Researcher: The target is a histidine kinase from unclassified Hyphomicrobiales, possibly just one domain of it.

Target sequence: MMKRSLLAVAFAVALTMPALARDFSVPKKDPAIAISIPDNWKIRDIDYGFSAASPGDDVYFYVESTQAKSVDKMMALNDAWMKDQKITPEGEAKITSVDQGPVKATIYNYKAKDENGPTNVSFTLIPAGDRLIMLTLWGSLDEQKKHDAEIDSILGSIRPAK

Starting minibinder: MEDSFLDEEYLKKQFERFKKEYPKAYKKAEKEVEKKGGLTPEEKEKRLIDLFEYKVMLYQRKYGGNIESFFDYLDKQ

Folding the sequences together gives this model.
Amino acid sequence: MMKRSLLAVAFAVALTMPALARDFSVPKKDPAIAISIPDNWKIRDIDYGFSAASPGDDVYFYVESTQAKSVDKMMALNDAWMKDQKITPEGEAKITSVDQGPVKATIYNYKAKDENGPTNVSFTLIPAGDRLIMLTLWGSLDEQKKHDAEIDSILGSIRPAK
Amino acid sequence: MEDSFLDEEYLKKQFERFKKEYPKAYKKAEKEVEKKGGLTPEEKEKRLIDLFEYKVMLYQRKYGGNIESFFDYLDKQ
């Protein structure tokens, strides 16, 4: 038992606990963007990007690419995915644009219901050369508030790969 | 077919593999696409490739992995 070392370690840990995150390129080969995800989020790789889930599976991200600027195909996949997940949009998306910062983006935000009740789904479309990158954020507003700082960090980390 | 989620050449290669190696699954996809009727052979093939790509993408969103994982899943069905 390390009585005095435990006190020193506890104090040092409190002073040296940085936020830890991993960098990801999307796609993995010939990347268009880079994004950073906190280490304690669960990552699953896919051919066209990856998914991430917050601790406790409260909030889900999908970061995905296409070879062409195919808004219609991305949104058709999103419609099929929402149906498969039993996510029912409650009206039309609220559309906003981000034109300042390292990337341009269009955000389609849906109020919806899922199997657990009210939720929110947003699809962020990022033109990147001859690619279109999509970030999907799914979780109720209360669940997103639990992870506000991490979500802000993830979104703020999006940048061109070159 | 200008727009695809995967590389177009790669997607066509994987679709031909699906058609050749998974004839039961391919026949189910064919029946689904042909419900509308009146399709030219070219229109039918485009819809089949799109449907195949969607199935791969939905699988990967749900379970993770890659197209090889999707085919491994089909082998176990």

Modeller: Every structure and binding outcome here is a computed prediction, with no experimental measurement behind it.

Researcher: The first mutation is Lys62 to Ser, in the binder's third helix, where the lysine's backbone hydrogen-bonds to target Arg44. Does it make for a weaker binder?

Modeller: No, a stronger one is predicted. Ser62 hydrogen-bonds to target Gln85, so a small polar side chain may fit better here. This mutant becomes the template.

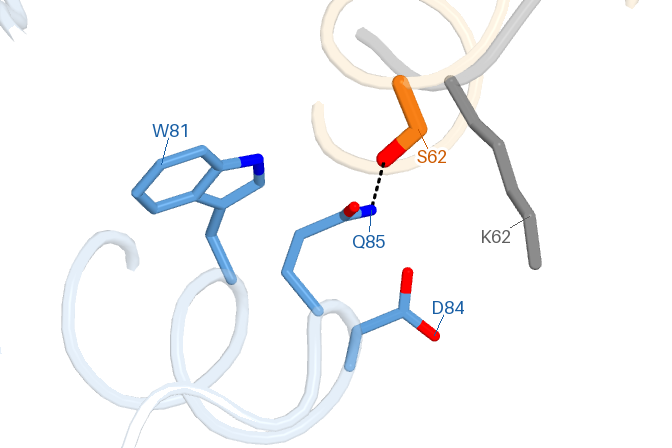
Lys62 to Ser beside target Trp81, Asp84 and Gln85, with the old side chain gray, the new one orange and target residues blue. In every panel, a dashed line is a polar contact in that particular model; the description keeps to bonds found in a majority of the models.

Researcher: Next come Leu6 to Val and Asn66 to His, both in loops. Leu6 rests against target Tyr48, and Asn66 grazes target Asp47. Are they likely to strengthen binding?

Modeller: No, the prediction is weaker binding. Val6 keeps leucine's contacts and His66 hydrogen-bonds to Asp47, but binder Met57 and Gln60 lose contacts with Tyr48. Either mutation could be responsible.

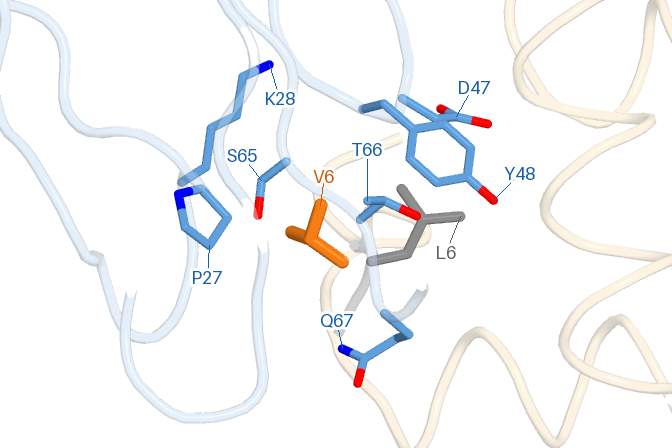
Leu6 to Val, template overlaid on mutant, near target Pro27, Tyr48 and Gln67.

Researcher: Glu53, in the third helix, forms a salt bridge with target Lys73. Is Glu53 to Gln harmful or helpful?

Modeller: Very harmful, by prediction. Gln53 hardly reaches Lys73, and the binder shifts. Glutamine has a similar size but no charge, so the charge is probably what counts.

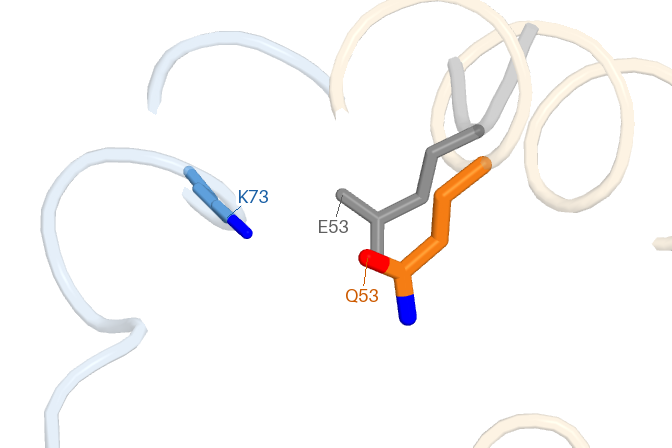
Glu53 to Gln beside target Lys73.

Researcher: Phe5, in the N-terminal loop, nestles among target Thr66, Ala68, Lys73, Met74 and Leu77, and pairs backbones with Gln67. Does Phe5 to Asn reduce affinity?

Modeller: Yes, predicted affinity falls sharply, and the mutant has no reliable placement on the target. A small polar amide is presumably a poor filler for this largely nonpolar pocket.

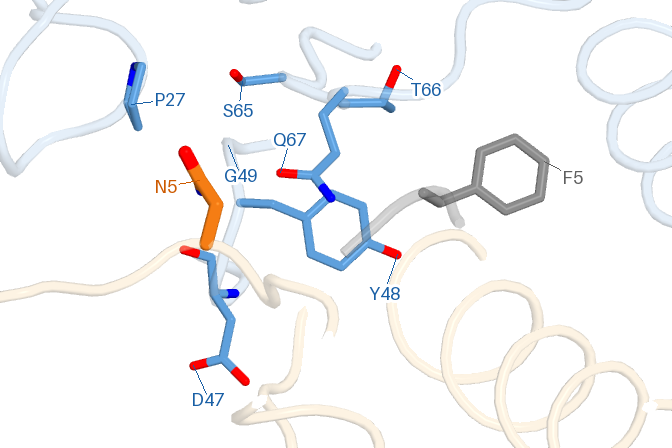
Phe5 to Asn, mutant laid onto the template's pose, near target Tyr48, Thr66 and Gln67.

Researcher: What is your best estimate for Phe5 to Leu, in that same pocket: stronger, weaker or preserved binding?

Modeller: Weaker, by this estimate. Leu5 leaves the pocket for target Asp47 and Tyr48. Being hydrophobic seems insufficient, and the ring's size and flat shape may matter.

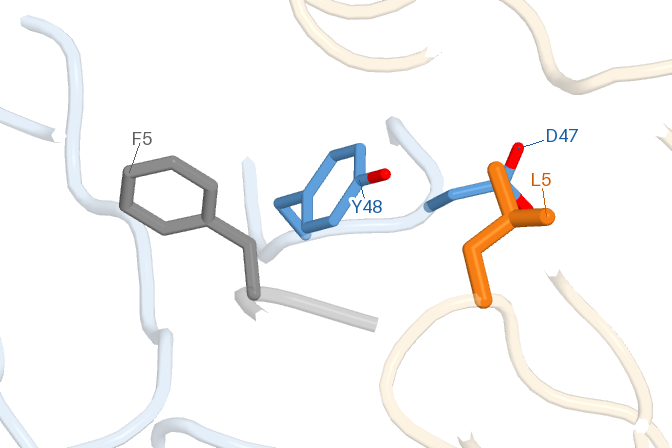
Phe5 to Leu, template overlaid on mutant, beside target Asp47 and Tyr48.

Researcher: Binder Asp3 hydrogen-bonds to the backbone of target Lys69 and Ser70, while Glu8, in the first helix, brushes target Gln67. True or false: with Asp3 to Asn and Glu8 to Lys, the mutant binds less well than the template.

Modeller: True, as modelled. Asn3 retains only a backbone hydrogen bond to target Lys73, and Lys8 stays peripheral. Both mutations make the binder more positive near target lysines, which may be unfavorable.

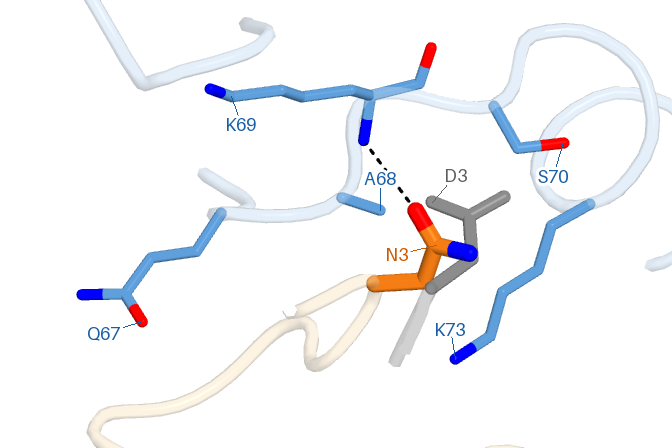
Asp3 to Asn near target Lys69, Ser70 and Lys73.

Researcher: Now Phe5 to His, at the pocket, with Leu58 to Phe, where the third helix meets target Leu77, Ala80 and Trp81. Do they weaken the binder?

Modeller: Yes, greatly, in the prediction. Phe58 keeps those neighbors and adds target Asp84, but the binder shifts and His5 leaves the pocket, pairing backbones with target Asp47. A polar ring may be a poor substitute, though Phe58 could share the blame.

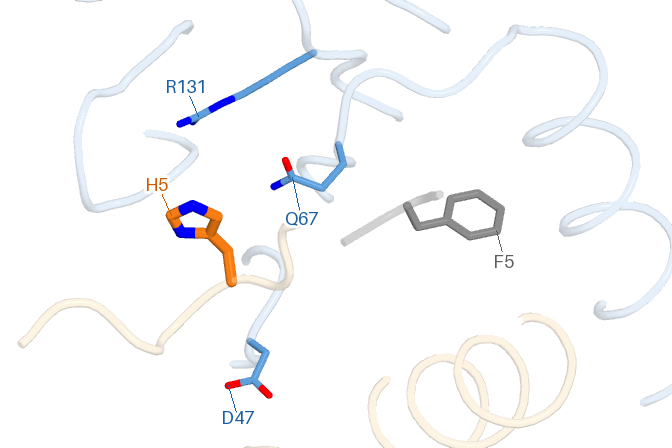
Phe5 to His, template overlaid on mutant, near target Asp47, Gln67 and Arg131.

Researcher: Ile49, in the third helix, has no lasting contact with the target. Is Ile49 to Met likely to strengthen binding?

Modeller: No, it is predicted to be neutral, and Met49 also stays clear. Binder Asp3 loses its bonds to target Lys69 and Ser70, which suggests they are dispensable. The template stays.

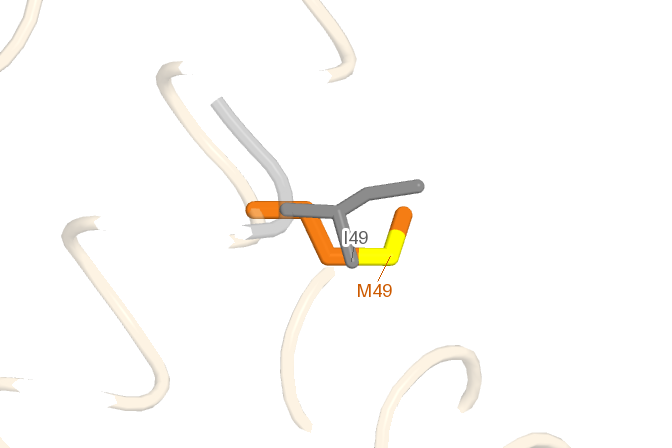
Ile49 to Met, with no target residue near enough to draw.

Researcher: Take Phe5 to Met, again in the pocket, with Tyr63 to Phe, where the third helix's backbone hydrogen-bonds to target Arg44. Harmful or helpful?

Modeller: Markedly harmful, the prediction says. Met5 moves to target Asp47 and Tyr48, as leucine does, and Phe63 only skims Arg44. This fits a preference for phenylalanine at position 5, without isolating it.

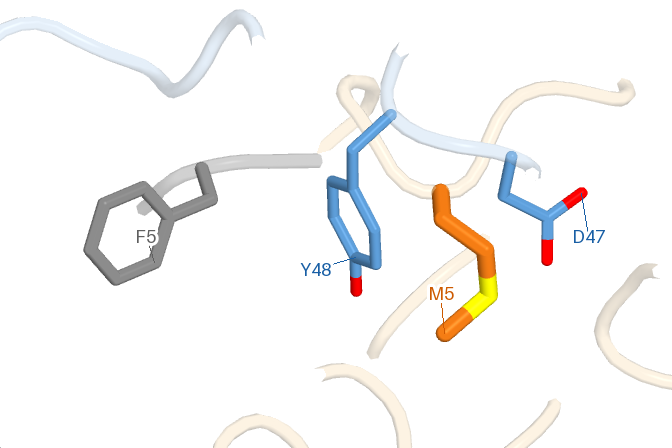
Phe5 to Met, template overlaid on mutant, beside target Asp47 and Tyr48.

Researcher: Leu6 touches target Tyr48 and makes a backbone hydrogen bond to Gln67. Does Leu6 to Val alone reduce affinity?

Modeller: Yes, computed affinity drops steeply. Val6 keeps the backbone bond but trades Tyr48 for target Pro27, Ser65 and Arg131 as the binder shifts. Leucine's longer reach may help seat the loop. The earlier pairing with His66 fares less badly, so histidine may partly compensate.

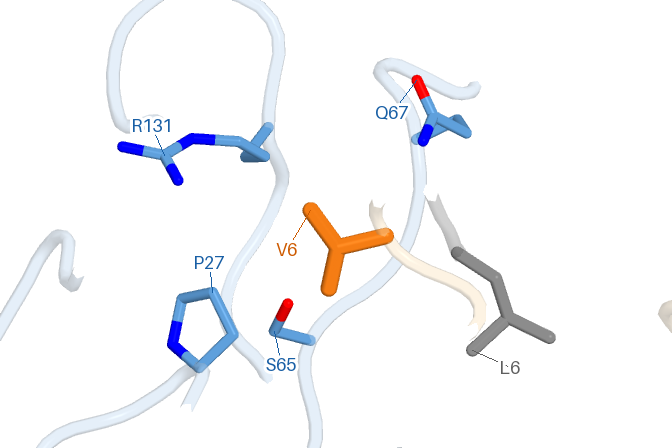
Leu6 to Val, template overlaid on mutant, near target Pro27, Ser65, Gln67 and Arg131.

Researcher: In the third helix, Tyr54 touches target Leu77, and Leu58 touches Leu77, Ala80 and Trp81. What is your estimate for Tyr54 to Ile with Leu58 to Val?

Modeller: They strengthen binding greatly, by this estimate. Ile54 keeps Leu77, while Val58 sits against Ala80, Trp81 and Asp84. Smaller branched side chains may let the two helices fit together better. Both mutations enter the template.

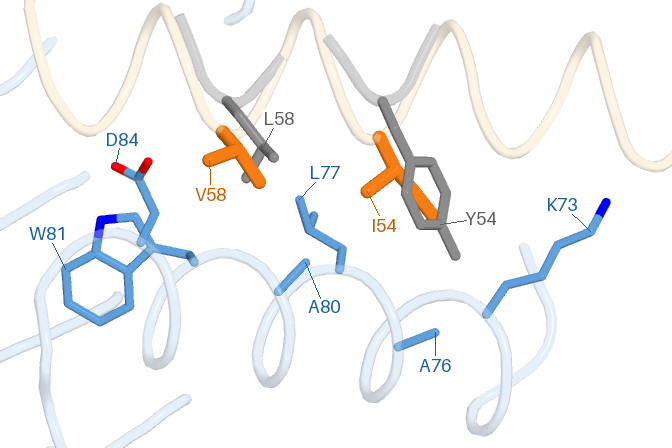
Tyr54 to Ile and Leu58 to Val facing target Leu77, Ala80, Trp81 and Asp84.

Researcher: Val58 now lies against target Ala80, Trp81 and Asp84, while neighboring Tyr59 has no steady contact. True or false: with Val58 to Leu and Tyr59 to Phe, the mutant binds less well.

Modeller: True, in the prediction. Leu58 swaps Asp84 for Leu77, and binder Ser62 loses a hydrogen bond to Asp84. Since Phe59 also stays off the target, valine looks preferable at 58, though an indirect effect of Phe59 remains possible.

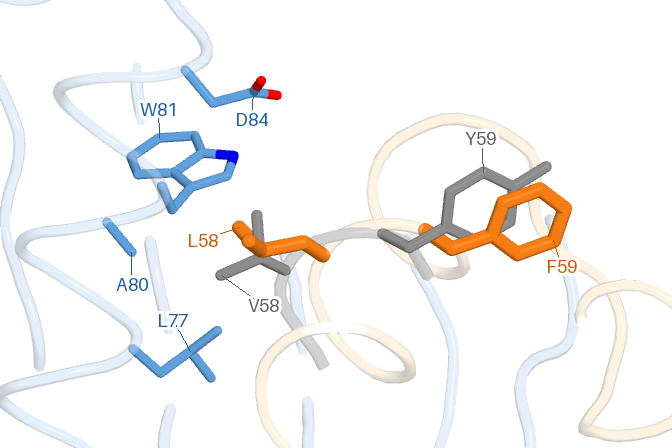
Val58 to Leu and Tyr59 to Phe near target Leu77, Ala80, Trp81 and Asp84.

Researcher: Gln60, in the third helix, touches target Ile46 and hydrogen-bonds to Asp47. Gly65, in the following loop, skims target Asp45 to Asp47. Do Gln60 to Ile and Gly65 to Glu weaken the binder?

Modeller: No, it is predicted to be stronger. Ile60 lies against Ile46 and Tyr48, with a backbone bond to target Arg44, and Glu65 pairs backbones with Asp47. Nonpolar packing and backbone pairing may together outweigh glutamine's lost bonds. Both join the template.

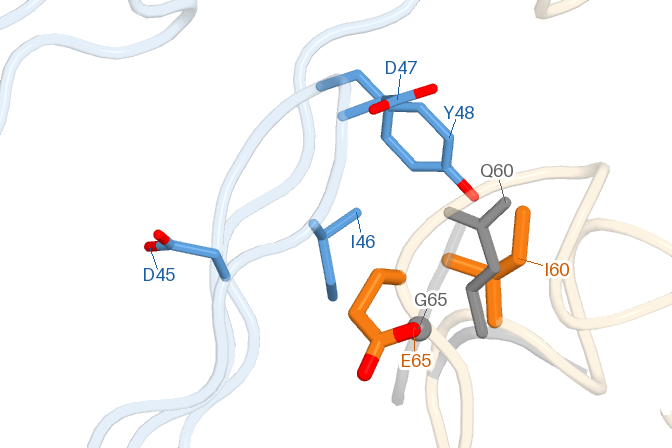
Gln60 to Ile and Gly65 to Glu along target Asp45, Ile46, Asp47 and Tyr48.

Researcher: With Ile60 against target Ile46 and Tyr48, is Ile60 to Leu likely to strengthen binding?

Modeller: No, the prediction is about neutral. Leu60 makes the same contacts, so this patch seems to accept either branching pattern. The template keeps isoleucine.

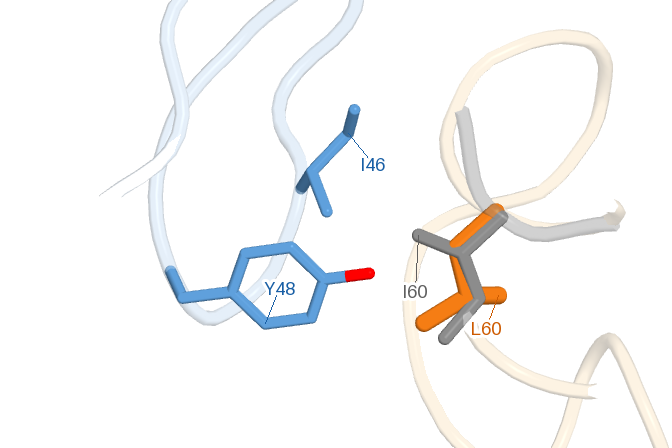
Ile60 to Leu beside target Ile46 and Tyr48.

Researcher: Binder Arg61 lies against target Tyr62 and Trp81, forms a salt bridge with Glu64 and hydrogen-bonds to Asn78. Val58 touches Ala80, Trp81 and Asp84. Is Arg61 to Leu with Val58 to Thr harmful or helpful?

Modeller: Severely harmful, as computed. Leu61 keeps the aromatic neighbors but loses the salt bridge and the Asn78 bond, and the more polar Thr58 loses Ala80. Losing arginine's charge is a plausible cause, though both may contribute.

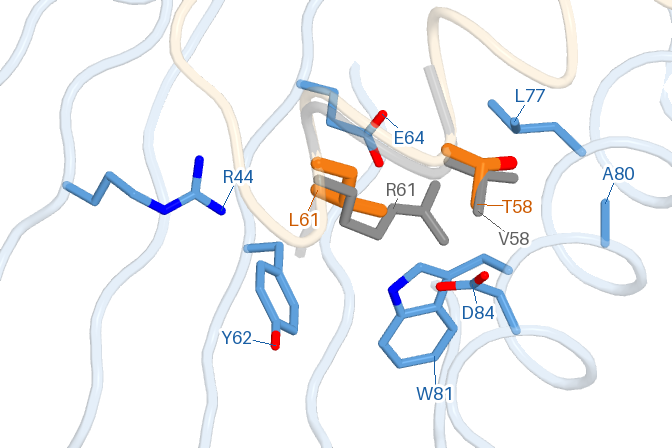
Arg61 to Leu and Val58 to Thr near target Tyr62, Glu64, Ala80 and Trp81.

Researcher: Binder Asp7 brushes target Gln67, and Ser62 hydrogen-bonds to target Arg44, Trp81 and Gln85. Do Asp7 to Leu and Ser62 to Leu reduce affinity?

Modeller: Yes, modelled affinity falls a long way. Leu7 rests on Gln67 and Leu62 on Gln85, but serine's hydrogen bonds vanish, and binder Phe5 loses target Thr66 and Lys73. Position 62 probably favors something small and polar, though Leu7 may also disturb the loop.

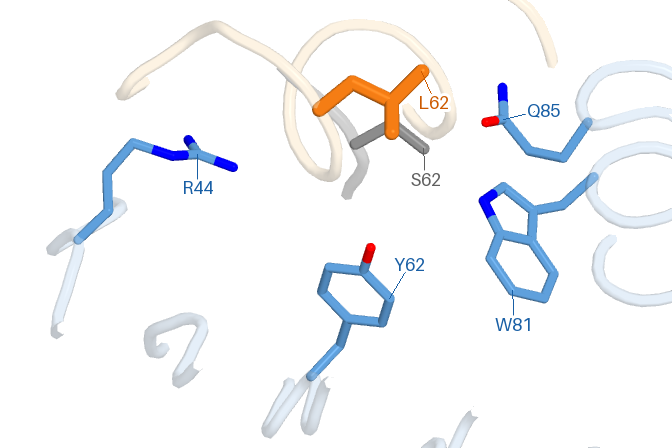
Ser62 to Leu near target Arg44, Tyr62, Trp81 and Gln85.

Researcher: Arg61 bridges to target Glu64 beside Tyr62 and Trp81, and binder Glu65 pairs backbones with target Asp47. What is your estimate for Arg61 to Asn with Glu65 to Leu?

Modeller: Much weaker binding, by this estimate. Asn61 keeps only a hydrogen bond to Glu64, and Leu65 loses the backbone pairing. Asparagine lacks arginine's reach and charge, which may explain much of the loss, but the effects are not separated.

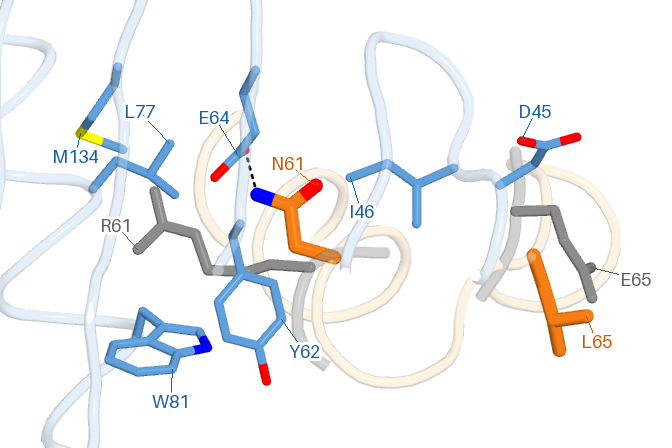
Arg61 to Asn and Glu65 to Leu near target Ile46, Tyr62, Glu64 and Trp81.

Researcher: Val58 sits against target Ala80, Trp81 and Asp84, and binder Tyr63 now hydrogen-bonds to target Gln85. True or false: with Val58 to Tyr and Tyr63 to Phe, the mutant binds less well.

Modeller: True, far less well by prediction, and no dependable bound arrangement emerges. Tyrosine may be too bulky at 58, while Phe63 lacks a hydroxyl to offer Gln85. Either could matter.

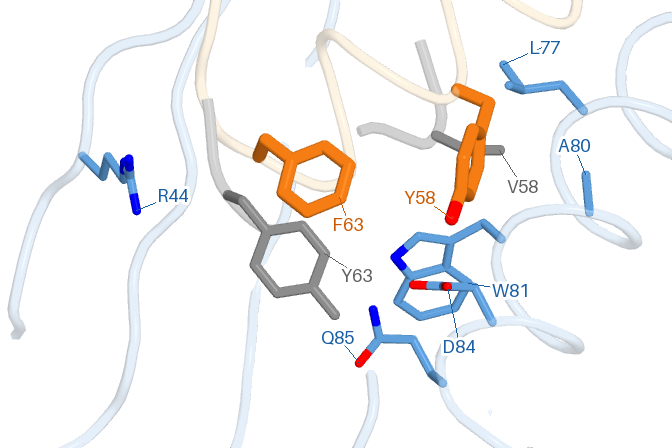
Val58 to Tyr and Tyr63 to Phe near target Ala80, Trp81, Asp84 and Gln85.

Researcher: Which design is best overall?

Modeller: The template carrying Lys62 to Ser, Tyr54 to Ile, Leu58 to Val, Gln60 to Ile and Gly65 to Glu. It is predicted to bind far better than the start, with a confidently modelled interface.

Final sequence: MEDSFLDEEYLKKQFERFKKEYPKAYKKAEKEVEKKGGLTPEEKEKRLIDLFEIKVMVYIRSYGENIESFFDYLDKQ

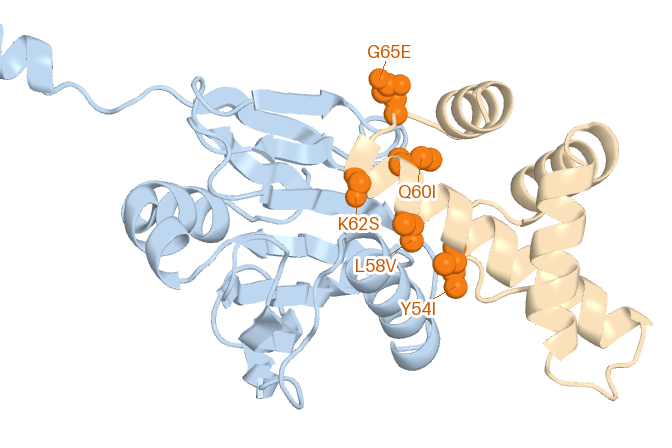
The final complex, with the target pale blue, the binder pale orange and side chains that differ from the start as orange spheres.

Researcher: What does this target want from a binder?

Modeller: In the binder's N-terminal loop, the predictions favor Phe5 in the pocket by target Met74 and Leu77, and Leu6 against target Tyr48. Along the third helix, they favor negative charge facing target Lys73, from Glu53 alongside Asp50, and Arg61 reaching target Glu64 and Asn78.

Modest nonpolar side chains appear to suit the surrounding surface: Ile54 and Val58 against the target helix bearing Ala76, Ala80 and Trp81, and isoleucine or leucine at 60 against target Ile46 and Tyr48. Ser62 and Tyr63 supply hydrogen bonds to target Gln85, and the backbone of Glu65 pairs with target Asp47.

The predictions argue against replacing Phe5, shortening Leu6 or neutralizing Glu53. With less certainty, because those mutations come in pairs, they also discourage replacing Arg61, putting a bulky or polar residue at 58, or making 62 hydrophobic.